The starting design is a 119-residue nanobody (VHH) modelled against the nucleotidyl transferase AbiEii toxin of a type IV toxin–antitoxin system from Anaerocolumna, possibly a single domain of that protein. All structures and binding outcomes here are computed, and none comes from an experiment.

Target sequence: MAGIFGKMFDMRSKDEKQRDFEAYSKRIFPYGDSHKEKVSEILTALYPKTNIKYLRMYYILLKDEMTGEDAVDFEAAAKKLIKKSMIKVTPELNADLHALLLADFEIDENLNFPSIEEIHEMSKNLVNKE

Starting design: QVQLQESGGGLVQAGGSLRLSCAASGTIIIYNSMGWYRQAPGKQREWVAGITVFARTSYADFVKGRFTISRDNAKNTVFLQMNSLKPEDTAVYYCNRISRRSGEPLEPWGKGTQVTVSS

Predicted structure:
């Protein structure tokens, strides 16, 4: 919602901007603030020395590309977004985020995410398949 | 080309067990939730069980603890262990990948494997 769209047509009222943000947030984190917070906790645990604001934004943008009508796979999403990320993106970071996204797409309102160890194990498998 | 090959069906007495296998080729299933479906004569195909990328399982109500879905990503294979079989379980069984976008099974389908449970 923010980038190109916000720049071109940001004649929206404060109320319209708030509603659009809320719709976008619900699409990305359908289980609300607890969902976003759980993902943020996992990202911080995976990469505690990386700026969480930028890491979370990269994650959100990846998820956005992989959802919706024109969804793409992870590799296409990452290729599109790597130059915009504001963080150092390594193959290992991308593999960990890919594994986390696969988990995120399958959880329900109970937010039973896999452990950090399970994420890393999946991440290794994703790298080795390439 | 994606191909799914179901196997392990057959004729079994009520109360018996079968283990179905689904070998995939032309795709790598580690990225997908997978499902088992069944179709009895004159009925629509119905979902039986699902397994997610991180191996979380779900089952249709009629399964009632009798079936177990599992996956072996290294072998690119999904299984359905079927216990306490009943005549009403008689159907052709299919496996498939589940679309993350729509939640619907993807093309193509395999030929399926016939399960026949005699009373």
């Amino acid at each position: 919602m923010a980038g190109i769209f916000g720049k071109m047509f940001d004649m929206r009222s404060k109320d319209e901007k708030q509603r659009d943000f809320e719709a976008y947030s619900k699409r990305i984190f359908p289980y609300g603030d607890s969902h976003k917070e759980k993902v943020s906790e996992i990202l911080t645990a995976l990469y505690p020395k990386t700026n969480i604001k930028y890491l979370r934004m990269y994650y959100i943008l990846l998820k956005d590309e992989m959802t919706g009508e024109d969804a793409v796979d992870f590799e296409a999403a990452a290729k599109k977004l790597i130059k915009k990320s504001m963080i150092k993106v390594t193959p290992e970071l991308n593999a960990d985020l890919h594994a986390l996204l696969l988990a995120d797409f399958e959880i329900d309102e109970n937010l039973n995410f896999p452990s950090i160890e399970e994420i890393h194990e999946m991440s290794k498998n994703l790298v080795n398949k390439e | 080309q994606v191909q799914l090959q179901e196997s392990g069906g057959g004729l079994v007495q009520a109360g018996g067990s079968l283990r179905l296998s689904c070998a995939a080729s032309g795709t790598i299933i580690i990225y997908n939730s997978m499902g088992w479906y069944r179709q009895a004569p004159g009925k629509q195909r119905e979902w039986v069980a699902g397994i997610t990328v991180f191996a979380r399982t779900s089952y249709a109500d009629f399964v009632k603890g009798r079936f177990t879905i599992s996956r072996d990503n290294a072998k690119n294979t999904v299984f359905l262990q079927m216990n306490s079989l009943k005549p009403e379980d008689t159907a052709v069984y299919y496996c498939n990948r589940i679309s993350r976008r729509s939640g619907e099974p993807l093309e193509p389908w395999g030929k399926g494997t016939q399960v026949t449970v005699s009373s």

Residues are numbered sequentially along each chain, without an antibody numbering scheme. In the binder's CDR1, Ile28 lies against target Lys129, Ile30 against Met122 and Asn125, and Tyr31 against His98 and Leu126. In CDR2, Val53 and Phe54 cover a largely nonpolar patch around target Leu102 and Met122, while their backbone and Thr52 hydrogen-bond to Glu106. In CDR3, Arg100 rests on target Phe105, and Arg101 reaches the loop bearing Gly68 and Ala71. This design is the first baseline, and each change is made on the baseline of the moment.

## Design 1: Arg56Tyr

The takeaway for Arg56Tyr is that predicted binding deteriorates sharply. Arg56, in CDR2, only grazes target Pro114 and Glu118, yet the tyrosine variant has no reliable placement. So light a contact does not explain the loss, although a long, positive side chain may suit the acidic surroundings better than a ring. Arg56 stays.

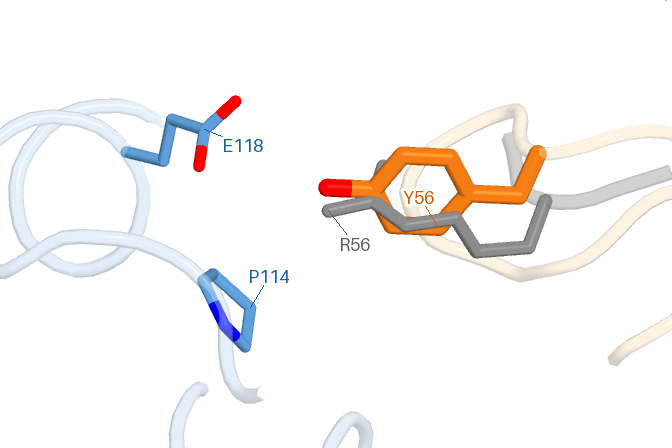
Arg56Tyr near target Pro114 and Glu118, with the old side chain gray, the new one orange and target residues blue. Here and below, any dashes link polar atoms that lie close in one sampled model; the discussion ignores those that don't recur across predictions.

## Design 2: Ile28Lys

For Ile28Lys, computed binding shows a gain over the baseline. Isoleucine packs against target Lys129, whereas lysine merely brushes it, so added contact is not the explanation. This position at the edge of the site may simply suit a flexible, polar residue. Lys28 enters the baseline.

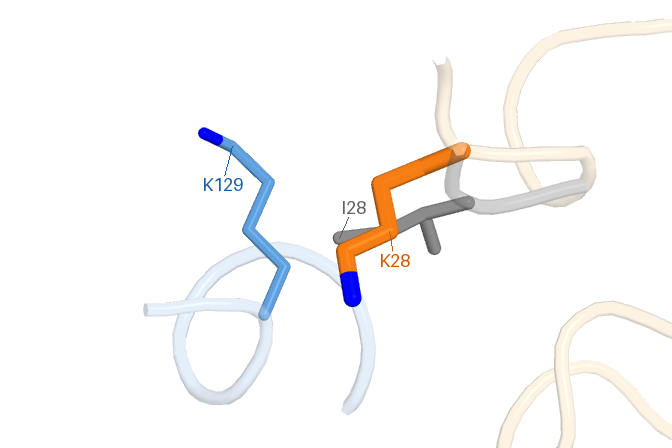
Ile28Lys beside target Lys129.

## Design 3: Ile30Leu + Arg56Asn

The modelled grip of Ile30Leu + Arg56Asn loosens greatly. In the baseline, Ile30 sits on target Met122, Asn125 and Leu126, and Arg56 now touches Asn112 and hydrogen-bonds to its backbone. The variant finds no dependable pose. Reshaping one side chain or shortening and neutralizing the other could be responsible, and neither change is kept.

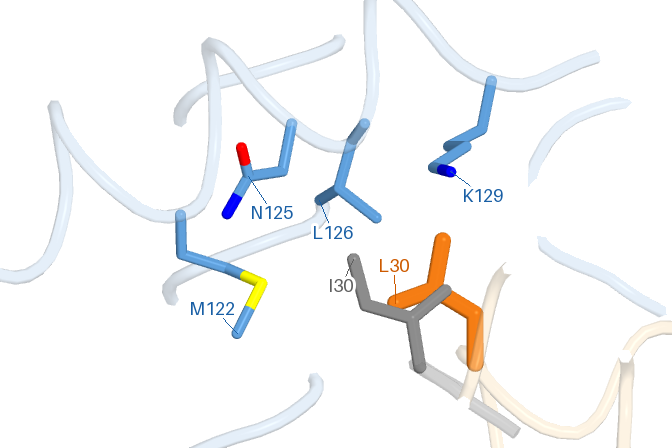
Ile30Leu with target Met122, Asn125, Leu126 and Lys129.

## Design 4: Val53Ile

Val53Ile seems to hurt predicted binding. Like valine, isoleucine contacts target Leu102 and Glu106 and makes a backbone hydrogen bond to Glu106. Farther away, binder Arg101 loses its packing on target Glu69. The extra carbon gains no new partner and may nudge the binder slightly out of register. Val53 stays.

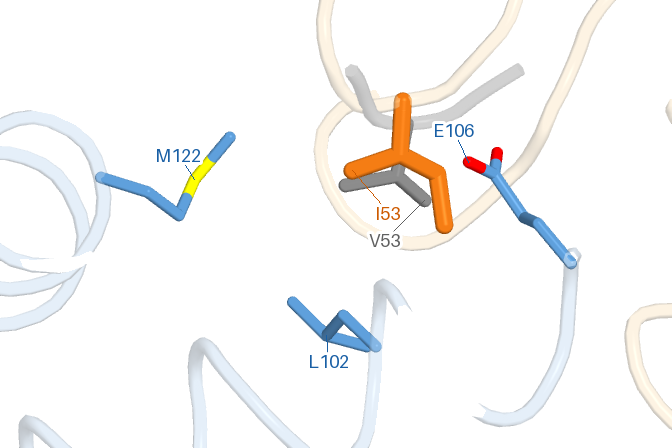
Val53Ile among target Leu102, Glu106 and Met122.

## Design 5: Phe54Leu

With Phe54Leu, modelled engagement of the target is much reduced. The phenyl ring nestles among target Leu102, Ala103, Pro114 and Met122, and with leucine no convincing complex forms. Hydrophobicity alone appears insufficient, perhaps because the smaller, branched side chain cannot fill the space as a flat ring does. The change is discarded.

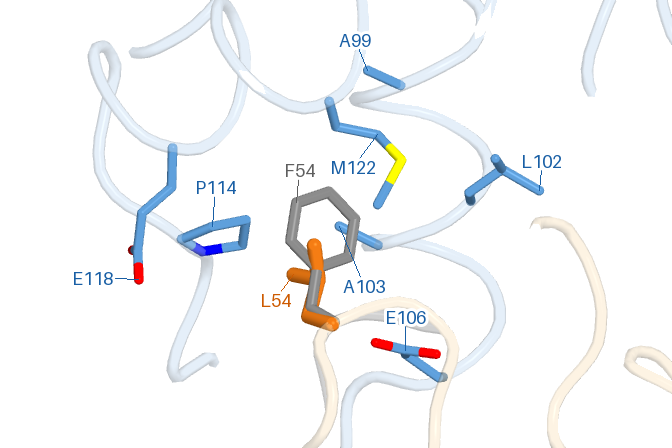
Phe54Leu laid onto the baseline pose, with target residues including Leu102, Ala103, Pro114 and Met122.

## Design 6: Phe54Trp

For Phe54Trp, the takeaway is that computed binding deteriorates. Tryptophan keeps the ring's partners, extends to target Ala99, Glu106, Glu118 and Ile119, and hydrogen-bonds to the Ala99 backbone. These added contacts do not account for the result. The patch plausibly accepts an aromatic ring but fits the bulkier indole less comfortably, so Phe54 remains.

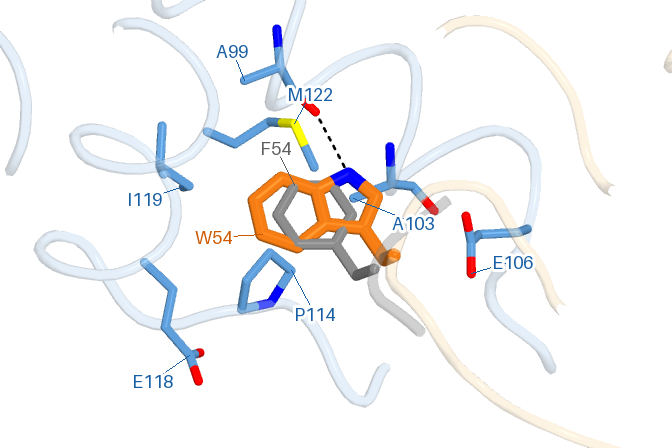
Phe54Trp among target Ala99, Ala103, Glu106, Pro114, Glu118, Ile119 and Met122.

## Design 7: Ile30Val + Thr52His

Predicted binding of Ile30Val + Thr52His shows a heavy loss relative to the baseline. Ile30 had covered target Met122, Asn125 and Leu126, and Thr52 had hydrogen-bonded to Glu106, but the variant cannot be placed with confidence. Valine shortens a hydrophobic contact and histidine puts a rigid ring beside the glutamate. Their effects cannot be separated, and both are dropped.

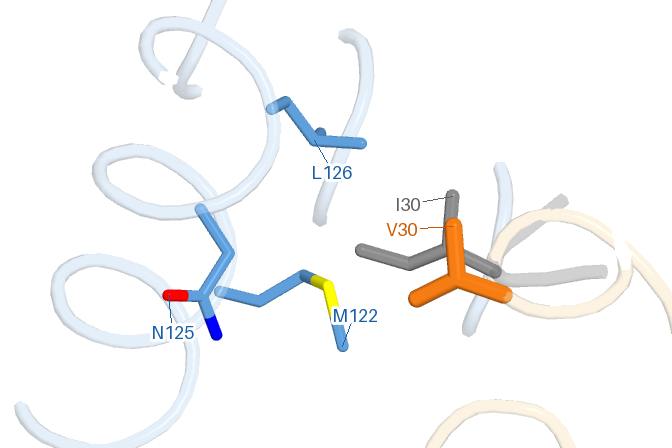
Ile30Val facing target Met122, Asn125 and Leu126.

## Design 8: Phe54Asn

With Phe54Asn, the predicted hold on the target weakens drastically. A small polar amide replaces the ring between target Leu102, Ala103, Pro114 and Met122, and the pose becomes uncertain. Together with the leucine and tryptophan results, this suggests that the patch prefers a nonpolar ring of phenylalanine's size. The baseline is unchanged.

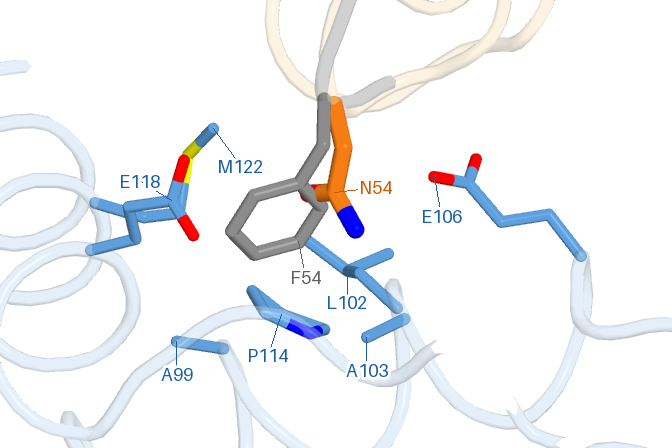
Phe54Asn superposed on the baseline pose, near target Leu102, Ala103, Pro114 and Met122.

## Design 9: Ser33Asn + Arg101Asn

Ser33Asn + Arg101Asn appears to harm computed binding severely. Ser33 makes only glancing contact with target Glu106, while Arg101 lies along Thr67 and Glu69 and hydrogen-bonds to the Glu69 backbone. No reliable pose remains. Losing arginine's reach and charge at this acidic loop is a plausible cause, but crowding at position 33 could also contribute. Neither change is retained.

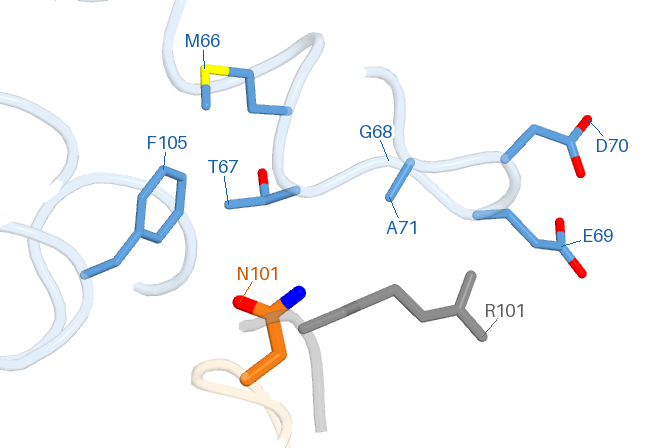
Arg101Asn laid onto the baseline pose, beside the target loop from Met66 to Ala71 and Phe105.

## Design 10: Ile30Gly + Val53Leu

Modelled engagement falls far below the baseline with Ile30Gly + Val53Leu. Glycine removes the side chain that covered target Met122, Asn125 and Leu126, and leucine enlarges the one resting on Leu102 and Glu106. Either could unsettle the hydrophobic core of the interface, and the variant has no well-defined position. Both changes are set aside.

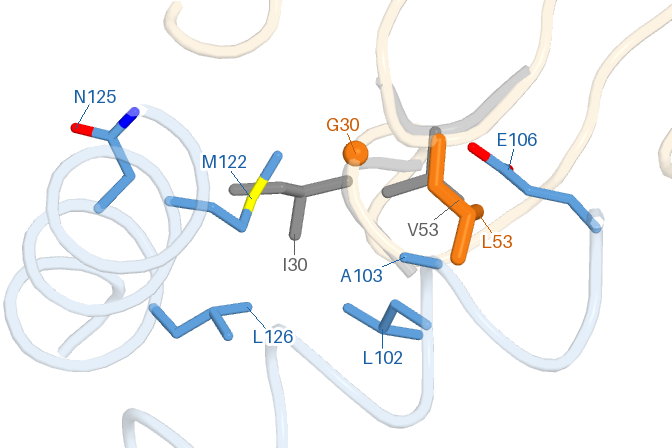
Ile30Gly + Val53Leu overlaid on the baseline pose, with target Leu102, Ala103, Glu106, Met122, Asn125 and Leu126.

## Design 11: Tyr31Leu

The upshot of Tyr31Leu is that predicted binding deteriorates markedly. Tyrosine lies against target His98 and Leu126, whereas leucine meets Leu46, Asp96, Ala99 and Leu100 in a shifted pose. Binder Ile30 loses target Asn125 and Leu126, and binder Arg101 no longer packs on Glu69. The aromatic ring probably helps fix the nanobody's orientation, and Tyr31 stays.

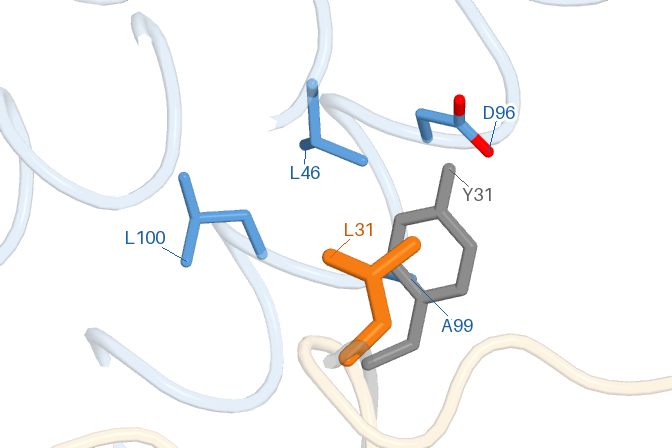
Tyr31Leu with the old binder laid onto the new pose, showing target Leu46, Asp96, Ala99 and Leu100.

## Design 12: Ile30Pro

For Ile30Pro, computed binding shows a large loss against the baseline. Isoleucine's packing on target Met122, Asn125 and Leu126 gives way to an unresolved pose. Proline has less reach and restricts the backbone, so it may spoil both the contact and the shape of CDR1. Made alone, this change supports a role for Ile30 that the paired changes could only suggest. Ile30 stays.

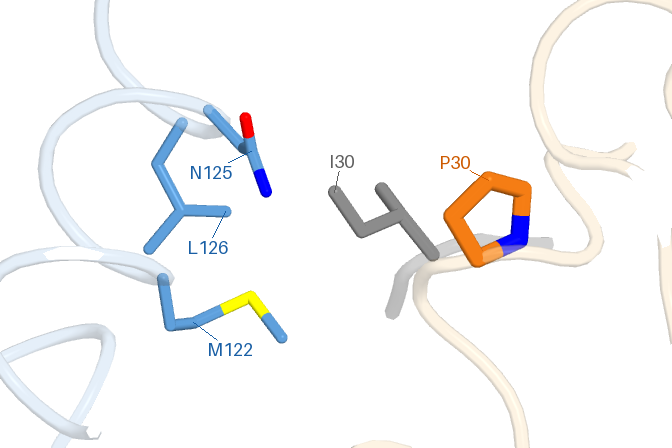
Ile30Pro opposite target Met122, Asn125 and Leu126.

## Design 13: Thr52Lys

The modelled grip of the Thr52Lys variant tightens. Both residues pack against target Glu106, but lysine hydrogen-bonds to its backbone, where threonine bonded to its side chain. No salt bridge appears, although a flexible, positive residue may still complement this acidic surface. Lys52 joins Lys28 in the baseline.

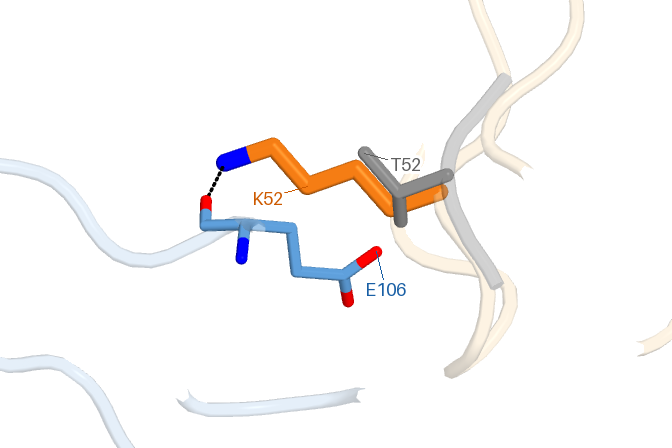
Thr52Lys beside target Glu106.

## Design 14: Lys28Arg + Ser99Gly

Lys28Arg + Ser99Gly seems to help predicted binding. Lys28 scarcely reached target Lys129, whereas arginine hydrogen-bonds to the backbone of Asn125 and Leu126 at the end of a helix, a natural site for a guanidinium group. In CDR3, glycine gives up serine's hydrogen bond to target Glu69 and only skims that residue.

Neighboring binder Arg100 gains a salt bridge to target Asp73 and now bonds to the Glu69 backbone through its own backbone instead of its side chain. Binder Arg101 gains packing on Thr67, while Arg56 loses a salt bridge to Glu118. Glycine may let CDR3 settle against the target loop, but neither change can be credited alone. Both enter the baseline.

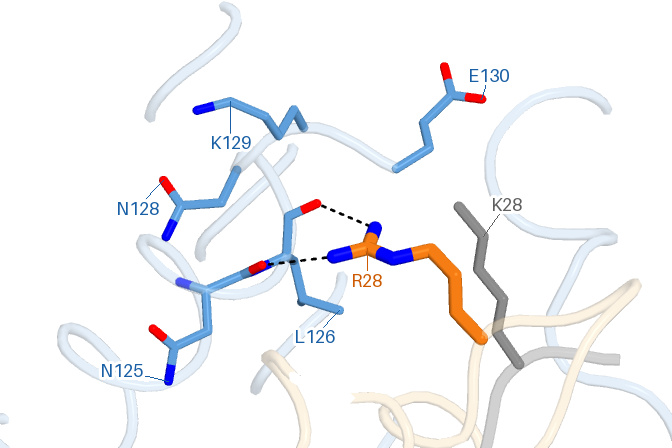
Lys28Arg with target Asn125, Leu126, Asn128, Lys129 and Glu130.

## Design 15: Arg56Lys

With Arg56Lys, computed engagement is comparable to the baseline. Arginine's hydrogen bond to the target Asn112 backbone disappears and lysine finds no lasting partner, while binder Arg28 gains contact with Lys129. That hydrogen bond thus seems dispensable. Given the losses in the earlier designs carrying tyrosine or asparagine here, positive charge or flexibility may matter more. The baseline keeps Arg56.

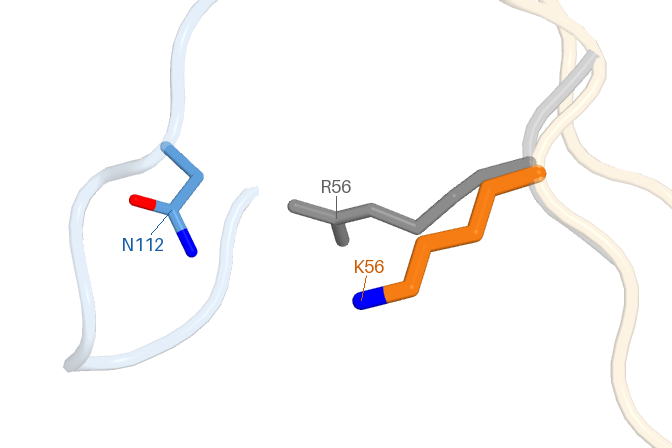
Arg56Lys near target Asn112.

## What the target asks of a binder

The best design overall is design 14, which differs from the start by Ile28Arg + Thr52Lys + Ser99Gly. It is predicted to bind far better, with a confidently modelled interface.

Final design: QVQLQESGGGLVQAGGSLRLSCAASGTRIIYNSMGWYRQAPGKQREWVAGIKVFARTSYADFVKGRFTISRDNAKNTVFLQMNSLKPEDTAVYYCNRIGRRSGEPLEPWGKGTQVTVSS

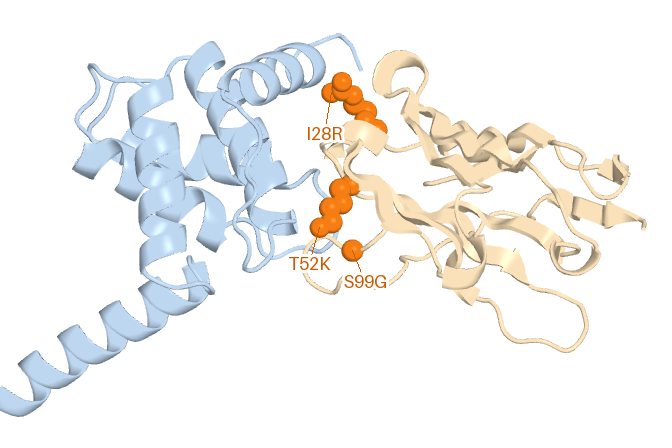
The whole final complex, with the target pale blue, the binder pale orange and side chains that differ from the start as orange spheres.

The predictions favor a closely fitted hydrophobic core on the target's helices: phenylalanine at binder position 54 against Leu102, Ala103, Pro114 and Met122, valine at 53 on Leu102, isoleucine at 30 on Met122, Asn125 and Leu126, and tyrosine at 31 by His98 and Leu126.

Around that core, they favor long, positive side chains: arginine at 28 for the helix end, lysine at 52 by Glu106, and arginine or lysine at 56. In CDR3, binder Arg97 and Arg100 form salt bridges to target Asp70 and Asp73, while Arg101 and Ser102 hydrogen-bond to the loop around Glu69. Most of these CDR3 roles rest on modelled contacts alone, and Gly99 is supported only together with Arg28.

The predictions argue against smaller or bulkier replacements for Phe54, enlarging Val53, proline at 30, leucine at 31 and tyrosine at 56. In these models, preserving the fit of the core counts for more than adding contacts to it, and the gains come from its rim.